# Reshaping a nanobody loop by loop against a NIPSNAP protein

A tyrosine on a helix gives this binding site its character: it has an aromatic face for greasy partners and a hydroxyl for polar ones. Methionines, a leucine and an isoleucine lie within reach of the same nanobody loop. Nearby, a strand offers its backbone and ends in two acids.

The target was a NIPSNAP protein from Clostridium, possibly only one domain of it. The binder was a nanobody, which meets its target through three loops, CDR1, CDR2 and CDR3. Numbering ran sequentially along each chain.

Target sequence: MFQLRTYTLASEEAAKIYLDIHWARHLKSLSKYGIKVHGVFLAKETNLAQVVALVSYEEGASISEVNAAYMKSPDLRADMEGFNIEDIISVDEILLEEAKYFQMEDDSRK

Starting nanobody: QVQLQESGGGLVQAGGSLRLSCAASGNTSSPGYFGWYRQAPGKEREFVAAISYYGFTKYADSVKGRFTISRDNAKNTVYLQMNSLKPEDTAVYYCASGRNTYWGQGTQVTVSS

The tyrosine was the target's Y18. Its greasy neighbors were M71, L76, M80 and I88, and the strand ran through I89, S90, V91, D92 and E93. I85, E86 and D87 lay between these two areas in sequence.

All structures and binding effects described here were calculated, and only experiments could confirm them. Each round altered the template, meaning the best design so far, and a change was kept only if the new design surpassed it. The old contacts come first in each round, leaving room for a guess.

## Round 1: K58L and R99F

K58, in CDR2, rested against the target's I85. R99, in CDR3, touched A10 and I89 and formed a salt bridge with D87. The changes put leucine at 58 and phenylalanine at 99.

Predicted affinity decreased sharply, so the template stayed as it was. The model found no reliable placement for the variant, leaving no new contacts to read. Both changes removed a positive charge near the acids E86 and D87, which probably hurt, though the two effects cannot be separated.

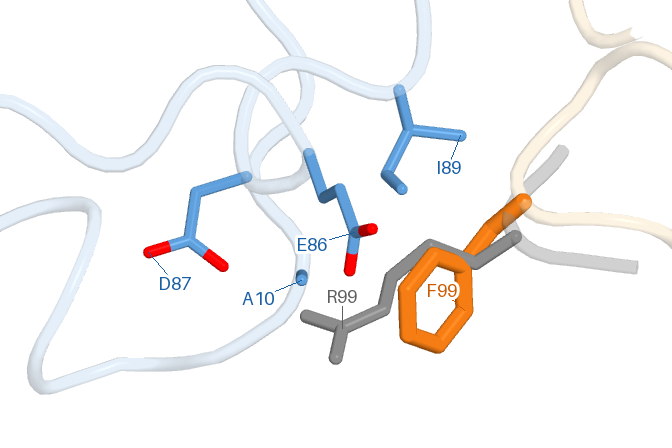
R99F in close-up, with the old side chain in gray, the new one in orange, and the target's A10, E86, D87 and I89 in blue. These views use one predicted model apiece and draw its polar contacts as dashes; some don't hold up in repeat predictions, and the text doesn't count them.

## Round 2: S30T and Y54F

S30, in CDR1, shared a backbone-to-backbone hydrogen bond with V91. Y54, in CDR2, hydrogen-bonded to Y18 and lay against M71, L76, M80 and I88. Threonine replaced the serine, and phenylalanine replaced the tyrosine.

This time predicted affinity increased, and the pair became the new template. T30 kept the backbone bond and added side-chain contact with V91. F54 gave up the hydrogen bond but touched Y18 along with the same four greasy residues. A purely nonpolar ring may have suited that pocket better, but this round could not divide the credit.

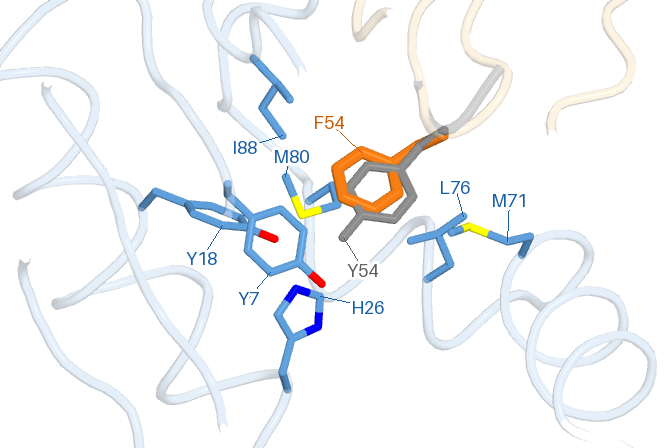
Y54F beside the target's Y18, M71, L76, M80 and I88.

## Round 3: P31A

P31, in CDR1, made only slight contact with the target's I89 and S90. The change trimmed it to alanine.

Predicted affinity held about level, and the template was retained. A31 made the same slight contact, so there was probably little at this position to lose.

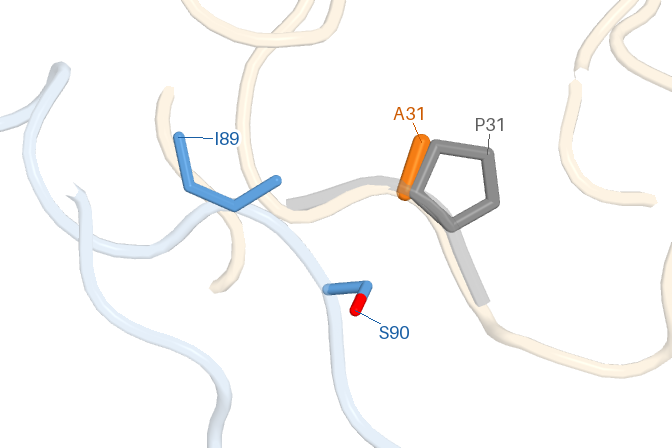
P31A near the target's I89 and S90.

## Round 4: F56W and R99Y

F56, in CDR2, lay against R77, M80 and I85. R99 touched A10 and I89 in the template. Tryptophan went in at 56 and tyrosine at 99.

The result was a large decrease in predicted affinity, and neither change was kept. With no dependable pose, the new contacts were unknown. Loss of the arginine's charge near D87 was one plausible cause, but the larger ring at 56 could not be ruled out.

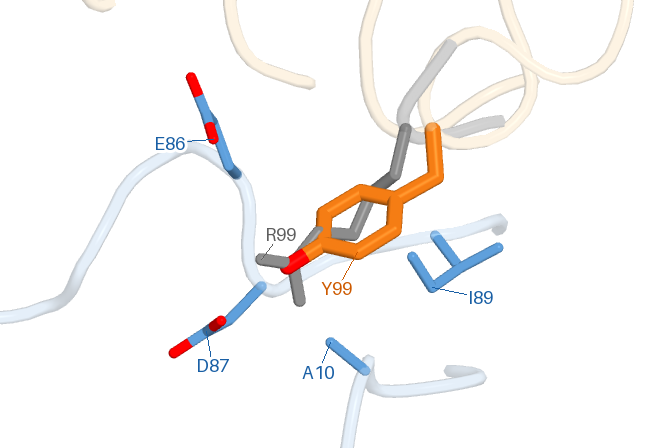
R99Y near the target's A10, E86, D87 and I89.

## Round 5: T30E and F54L

T30 held V91 through its backbone and side chain, while F54 covered Y18, M71, L76, M80 and I88. Glutamate and leucine took their places.

Predicted affinity fell steeply, and the template survived. The model could not place this variant with any certainty. E30 probably brought unwelcome negative charge toward a strand containing D92 and E93, while L54 gave up an aromatic ring; their shares remained unknown.

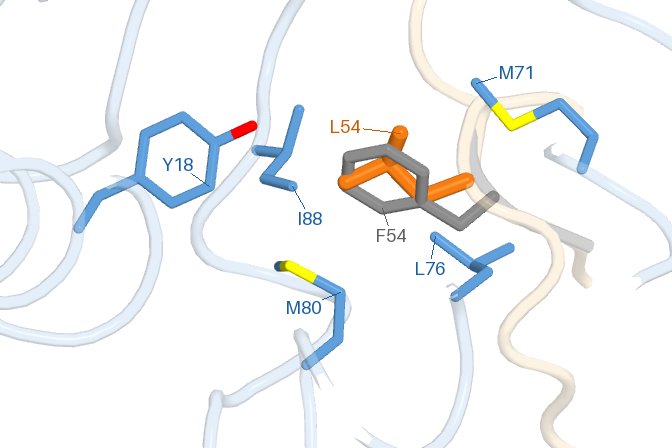
F54L among the target's Y18, M71, L76, M80 and I88.

## Round 6: S29G and R99L

S29, in CDR1, hydrogen-bonded to D92, and R99 again touched A10 and I89. The changes were glycine at 29 and leucine at 99.

The model returned a plain decrease in predicted affinity, so both were dropped. G29 still reached D92 through its backbone. L99 kept I89 but lost A10, and K58 let go of I85. The missing positive charge at 99 was a likely contributor, though not an isolated one.

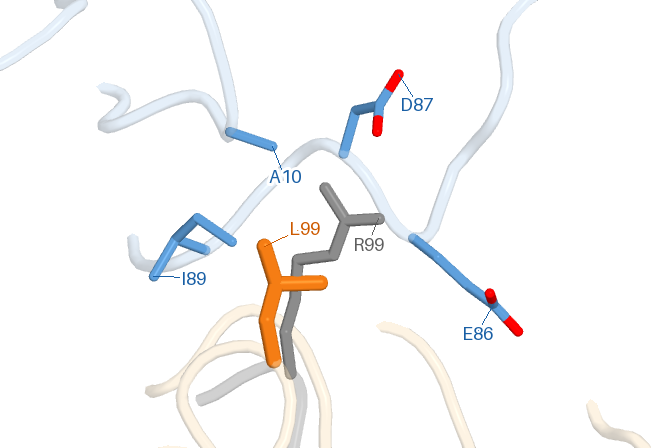
R99L near the target's A10, E86, D87 and I89.

## Round 7: F54W and R99K

F54 still filled the greasy area around Y18, M71, L76, M80 and I88, with R99 against A10 and I89. Tryptophan replaced the first and lysine the second.

Predicted affinity decreased, and the template did not move. W54 kept every contact except M71, while K99 formed a salt bridge with D87 but lost A10 and I89. The bulkier ring may have fitted less well, although the lysine could equally have been responsible.

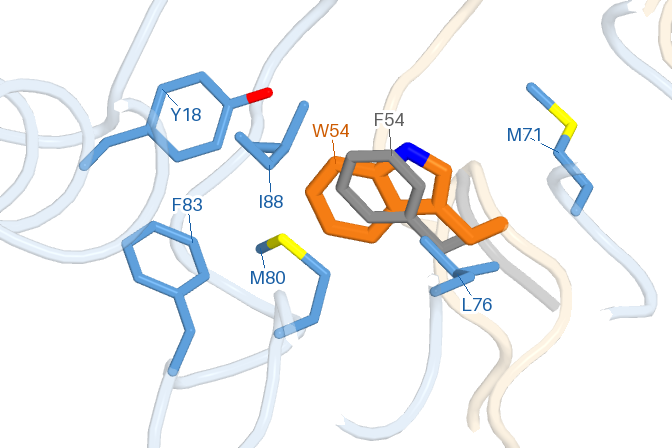
F54W among the target's Y18, M71, L76, M80, F83 and I88.

## Round 8: S29L and Y53Q

S29 was hydrogen-bonded to D92. Y53, in CDR2, hydrogen-bonded to R5 and E93 while lying against M71 and V91. Leucine replaced S29, and glutamine replaced Y53.

A large drop in predicted affinity followed, and the template was left alone. No trustworthy pose emerged. Glutamine is polar but has no aromatic ring, so it probably could not do both of the tyrosine's jobs; L29 may have added to the damage.

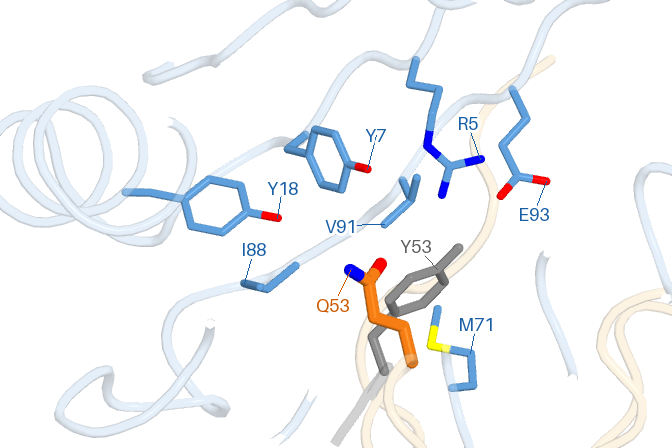
Y53Q with the target's R5, M71, I88, V91 and E93 nearby.

## Round 9: Y53W and F54L

These neighbors divided the surface: Y53 took R5, E93, M71 and V91, and F54 took Y18, M71, L76, M80 and I88. The changes made them tryptophan and leucine.

Once more, predicted affinity decreased by a wide margin, leaving the template in place. The interface could not be modelled reliably. W53 kept an aromatic ring but lost the tyrosine's hydroxyl, and L54 lost its ring altogether. Either could have mattered.

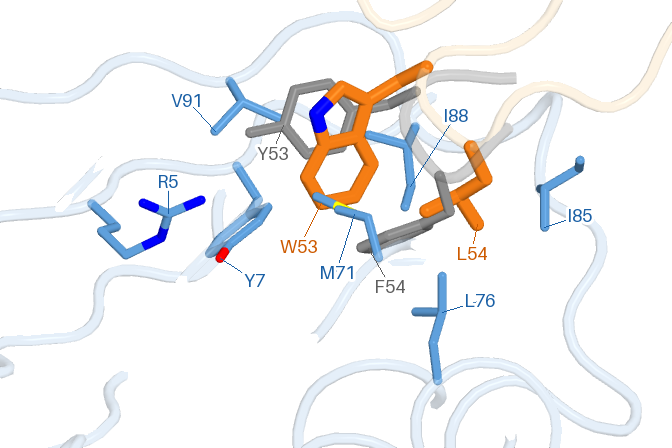
Y53W and F54L near the target's R5, M71, L76, I88 and V91.

## Round 10: S52K and Y53L

S52, in CDR2, touched I85, next to Y53 with its polar links to R5 and E93 and its greasy contacts with M71 and V91. Lysine and leucine were substituted.

Predicted affinity again went down heavily, and the changes were discarded. The pose was too uncertain to interpret. L53 had neither ring nor hydroxyl, a probable handicap, but the effect of K52 was not separated from it.

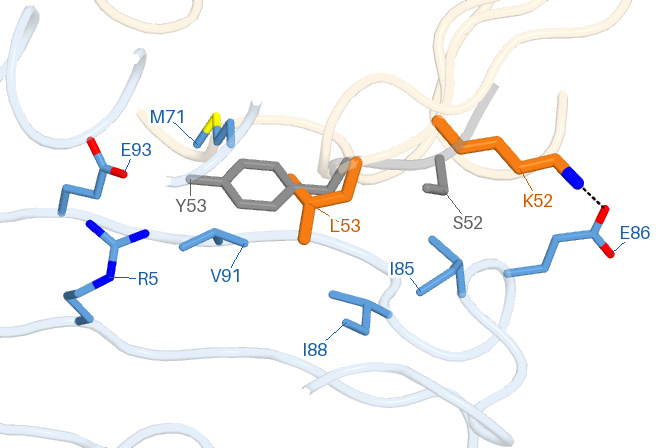
S52K and Y53L near the target's R5, M71, I85, E86, V91 and E93.

## Round 11: G32S and R99Y

G32, in CDR1, paired backbone to backbone with I89, which R99 also touched, along with A10. Serine replaced the glycine, and tyrosine replaced the arginine.

The model predicted a severe loss of affinity, and the template carried on. No contacts could be assigned with assurance. Y99 lacked the arginine's positive charge, a likely weakness beside acidic residues; whether S32 did harm was left unresolved.

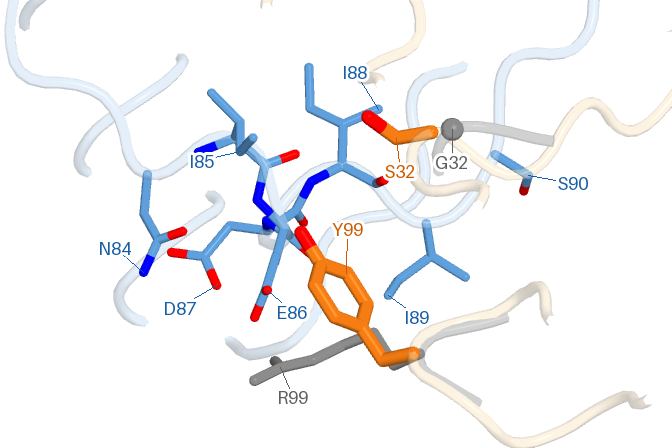
G32S and R99Y, laid onto the earlier design's pose, near the target's E86, D87, I89 and S90.

## Round 12: S29D and T30I

S29 hydrogen-bonded to D92, and T30 held V91 through backbone and side chain. Aspartate and isoleucine replaced them.

Predicted affinity decreased, so neither was adopted. I30 kept the V91 contacts and reached E93. D29 touched S90 and D92, placing negative charge near negative charge. That repulsion probably contributed, though I30 was not tested separately.

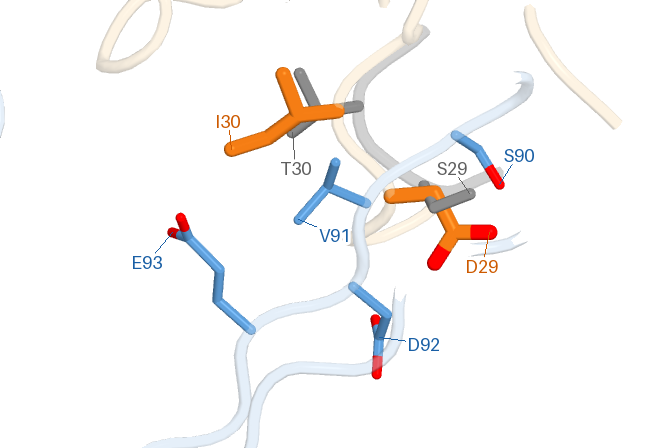
S29D and T30I along the target's S90, V91, D92 and E93.

## Round 13: F54L and F56E

F54 sat against Y18, M71, L76, M80 and I88, and F56 against R77, M80 and I85. One became leucine and the other glutamate.

The outcome was a drastic decrease in predicted affinity, and the template was unchanged. The variant's pose was unreliable. Losing the aromatic ring at 54 was a reasonable suspect, but the paired test could not convict either change.

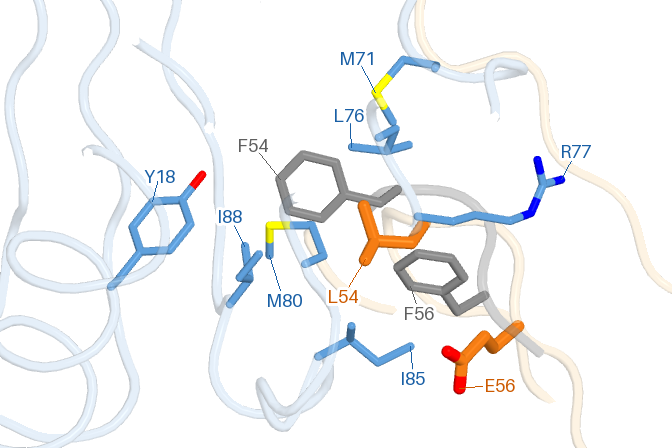
F54L and F56E near the target's Y18, M71, L76, R77, M80 and I85.

## Round 14: S52Y

S52 made a small contact with I85. A single change replaced it with tyrosine.

Predicted affinity increased, and Y52 entered the template. Its side chain covered both I85 and E86. Around it, Y53 gained I88 and R99 hydrogen-bonded to the backbone of E86, while K58 lost I85 and R99 lost A10. The larger aromatic side chain probably offered more surface than serine could.

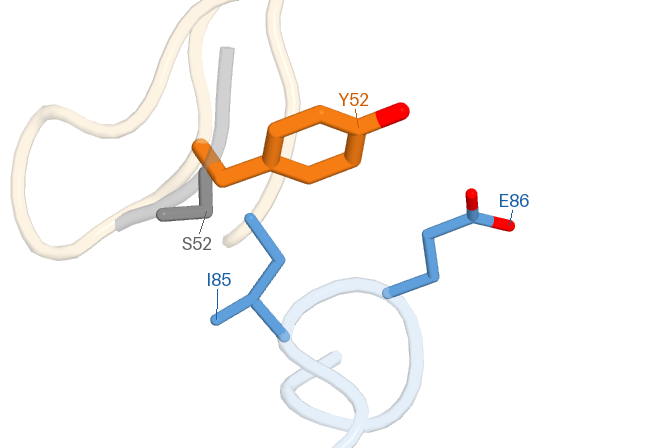
S52Y beside the target's I85 and E86.

## Round 15: Y53H and R99T

In the new template, Y53 hydrogen-bonded to R5 and lay against M71, I88 and V91. R99 bonded to the backbone of E86, formed a salt bridge with D87 and touched I89. Histidine and threonine replaced them.

Predicted affinity collapsed, and the template remained. The model gave no firm placement. Histidine has a smaller ring without the tyrosine's hydroxyl, and threonine carries no charge, so both were plausible causes.

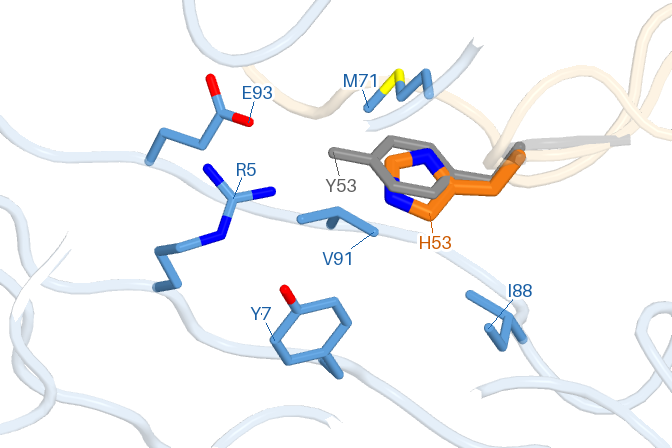
Y53H near the target's R5, M71, I88, V91 and E93.

## Round 16: G55L and F56E

G55, in CDR2, had no lasting contact with the target, whereas F56 lay against M80 and I85. Leucine was placed at 55 and glutamate at 56.

Predicted affinity increased, and both changes joined the template. L55 now touched M71, and F54 gained contact with Y18. E56 kept I85 but lost M80, and S29 lost its backbone hydrogen bond to D92. The greasy match between L55 and M71 probably helped, while the contacts did not show what E56 contributed.

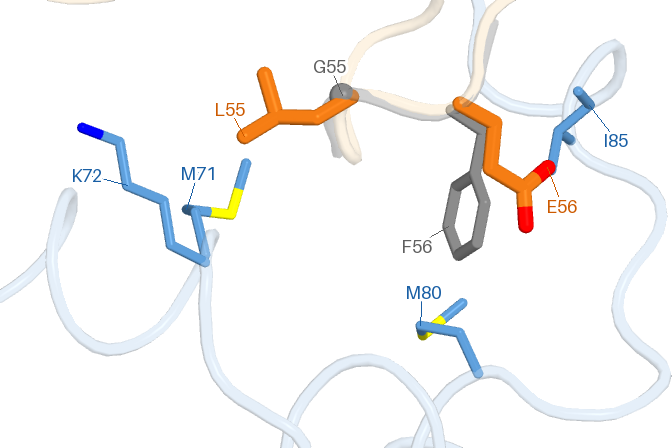
G55L and F56E near the target's M71, K72, M80 and I85.

## Round 17: T28S and S29G

Both residues lay at the edge of CDR1: T28 grazed D92, and S29 grazed S90, V91 and D92. They became serine and glycine.

There was essentially no shift in predicted affinity, so the template stood. S28 still grazed D92, and G29 formed a backbone hydrogen bond to it. Neither original side chain had much contact to lose, which may explain the flat result.

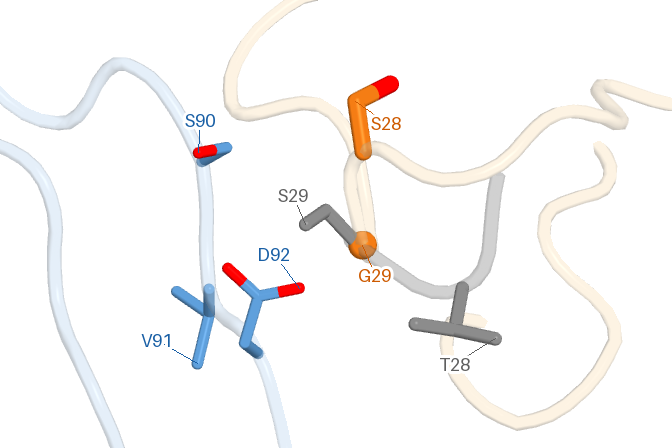
T28S and S29G near the target's S90, V91 and D92.

## Round 18: F54Y

F54 touched Y18, M71, L76, M80 and I88. This single change restored the tyrosine of the starting design.

Predicted affinity decreased, and phenylalanine was kept. Y54 regained its hydrogen bond to Y18 and held the other four residues. The extra hydroxyl probably sat poorly in such greasy surroundings, outweighing the bond it made.

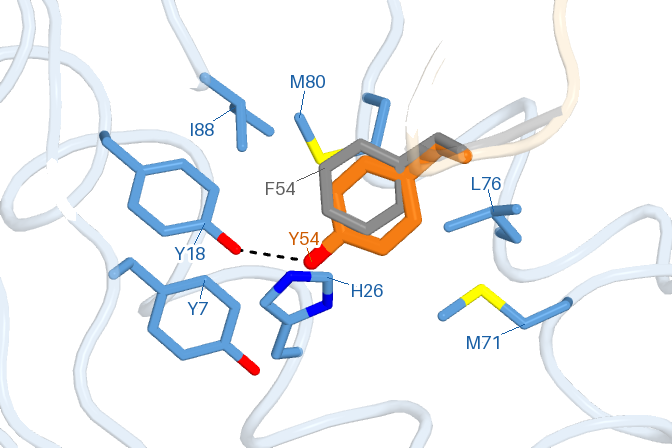
F54Y among the target's Y18, M71, L76, M80 and I88.

## Round 19: Y52S

Y52 covered I85 and E86. The change returned it to the original serine.

Predicted affinity decreased by a large amount, and the template kept its tyrosine. S52 touched only I85. Y33 picked up E86, K58 picked up I85 and R99 picked up A10, but Y53 lost I88. Those scattered gains apparently did not replace the broad aromatic side chain.

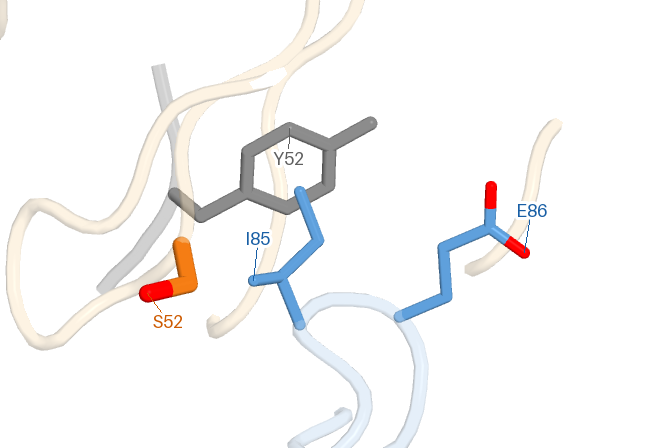
Y52S beside the target's I85 and E86.

## The final design

The best design was the one reached in round 16, carrying S30T, S52Y, Y54F, G55L and F56E. Its predicted affinity was far higher than the starting design's, and its interface was modelled with moderate confidence.

Final nanobody: QVQLQESGGGLVQAGGSLRLSCAASGNTSTPGYFGWYRQAPGKEREFVAAIYYFLETKYADSVKGRFTISRDNAKNTVYLQMNSLKPEDTAVYYCASGRNTYWGQGTQVTVSS

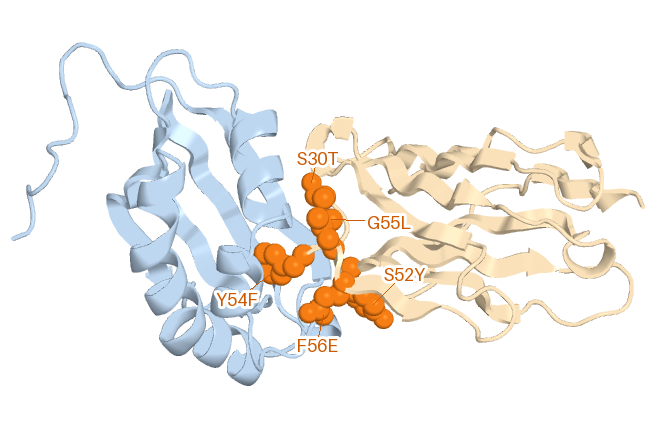
The whole final complex, with the target in pale blue, the binder in pale orange, and the side chains that differ from the start as orange spheres.

## What this target wanted from a binder

CDR2 carried most of the interface. At 54, the predictions favored phenylalanine against Y18, M71, L76, M80 and I88. Restoring tyrosine alone lowered predicted affinity; leucine and tryptophan also fared badly, but always alongside another change. At 52, tyrosine against I85 and E86 had the clearest support, since single changes in both directions agreed.

At 53, the predictions favored keeping tyrosine, which joined a ring to a hydroxyl near R5, M71 and V91. Glutamine, tryptophan, leucine and histidine all accompanied large decreases, though never alone. L55 and E56 succeeded as a pair. L55 had the clearer rationale, in its contact with M71, while E56 had also appeared in a failed pair with L54.

In CDR3, arginine at 99 was the safest choice beside E86, D87 and I89. Every replacement coincided with a decrease, but each had a partner. K58 formed a salt bridge with E86 in the final model, a reason to keep its positive charge, although its only replacement was tested together with R99F.

CDR1 mainly offered its backbone, pairing with V91 from position 30 and I89 from position 32. Threonine at 30 was part of a successful pair, so its own value stayed open. Positions 28, 29 and 31 tolerated small side chains in rounds 3 and 17. Added negative charge near D92 and E93 was best avoided, a caution drawn from paired changes.

Overall, the predictions favored broad aromatic side chains over the greasy helices, positive charge near E86 and D87, and an undisturbed backbone along the strand.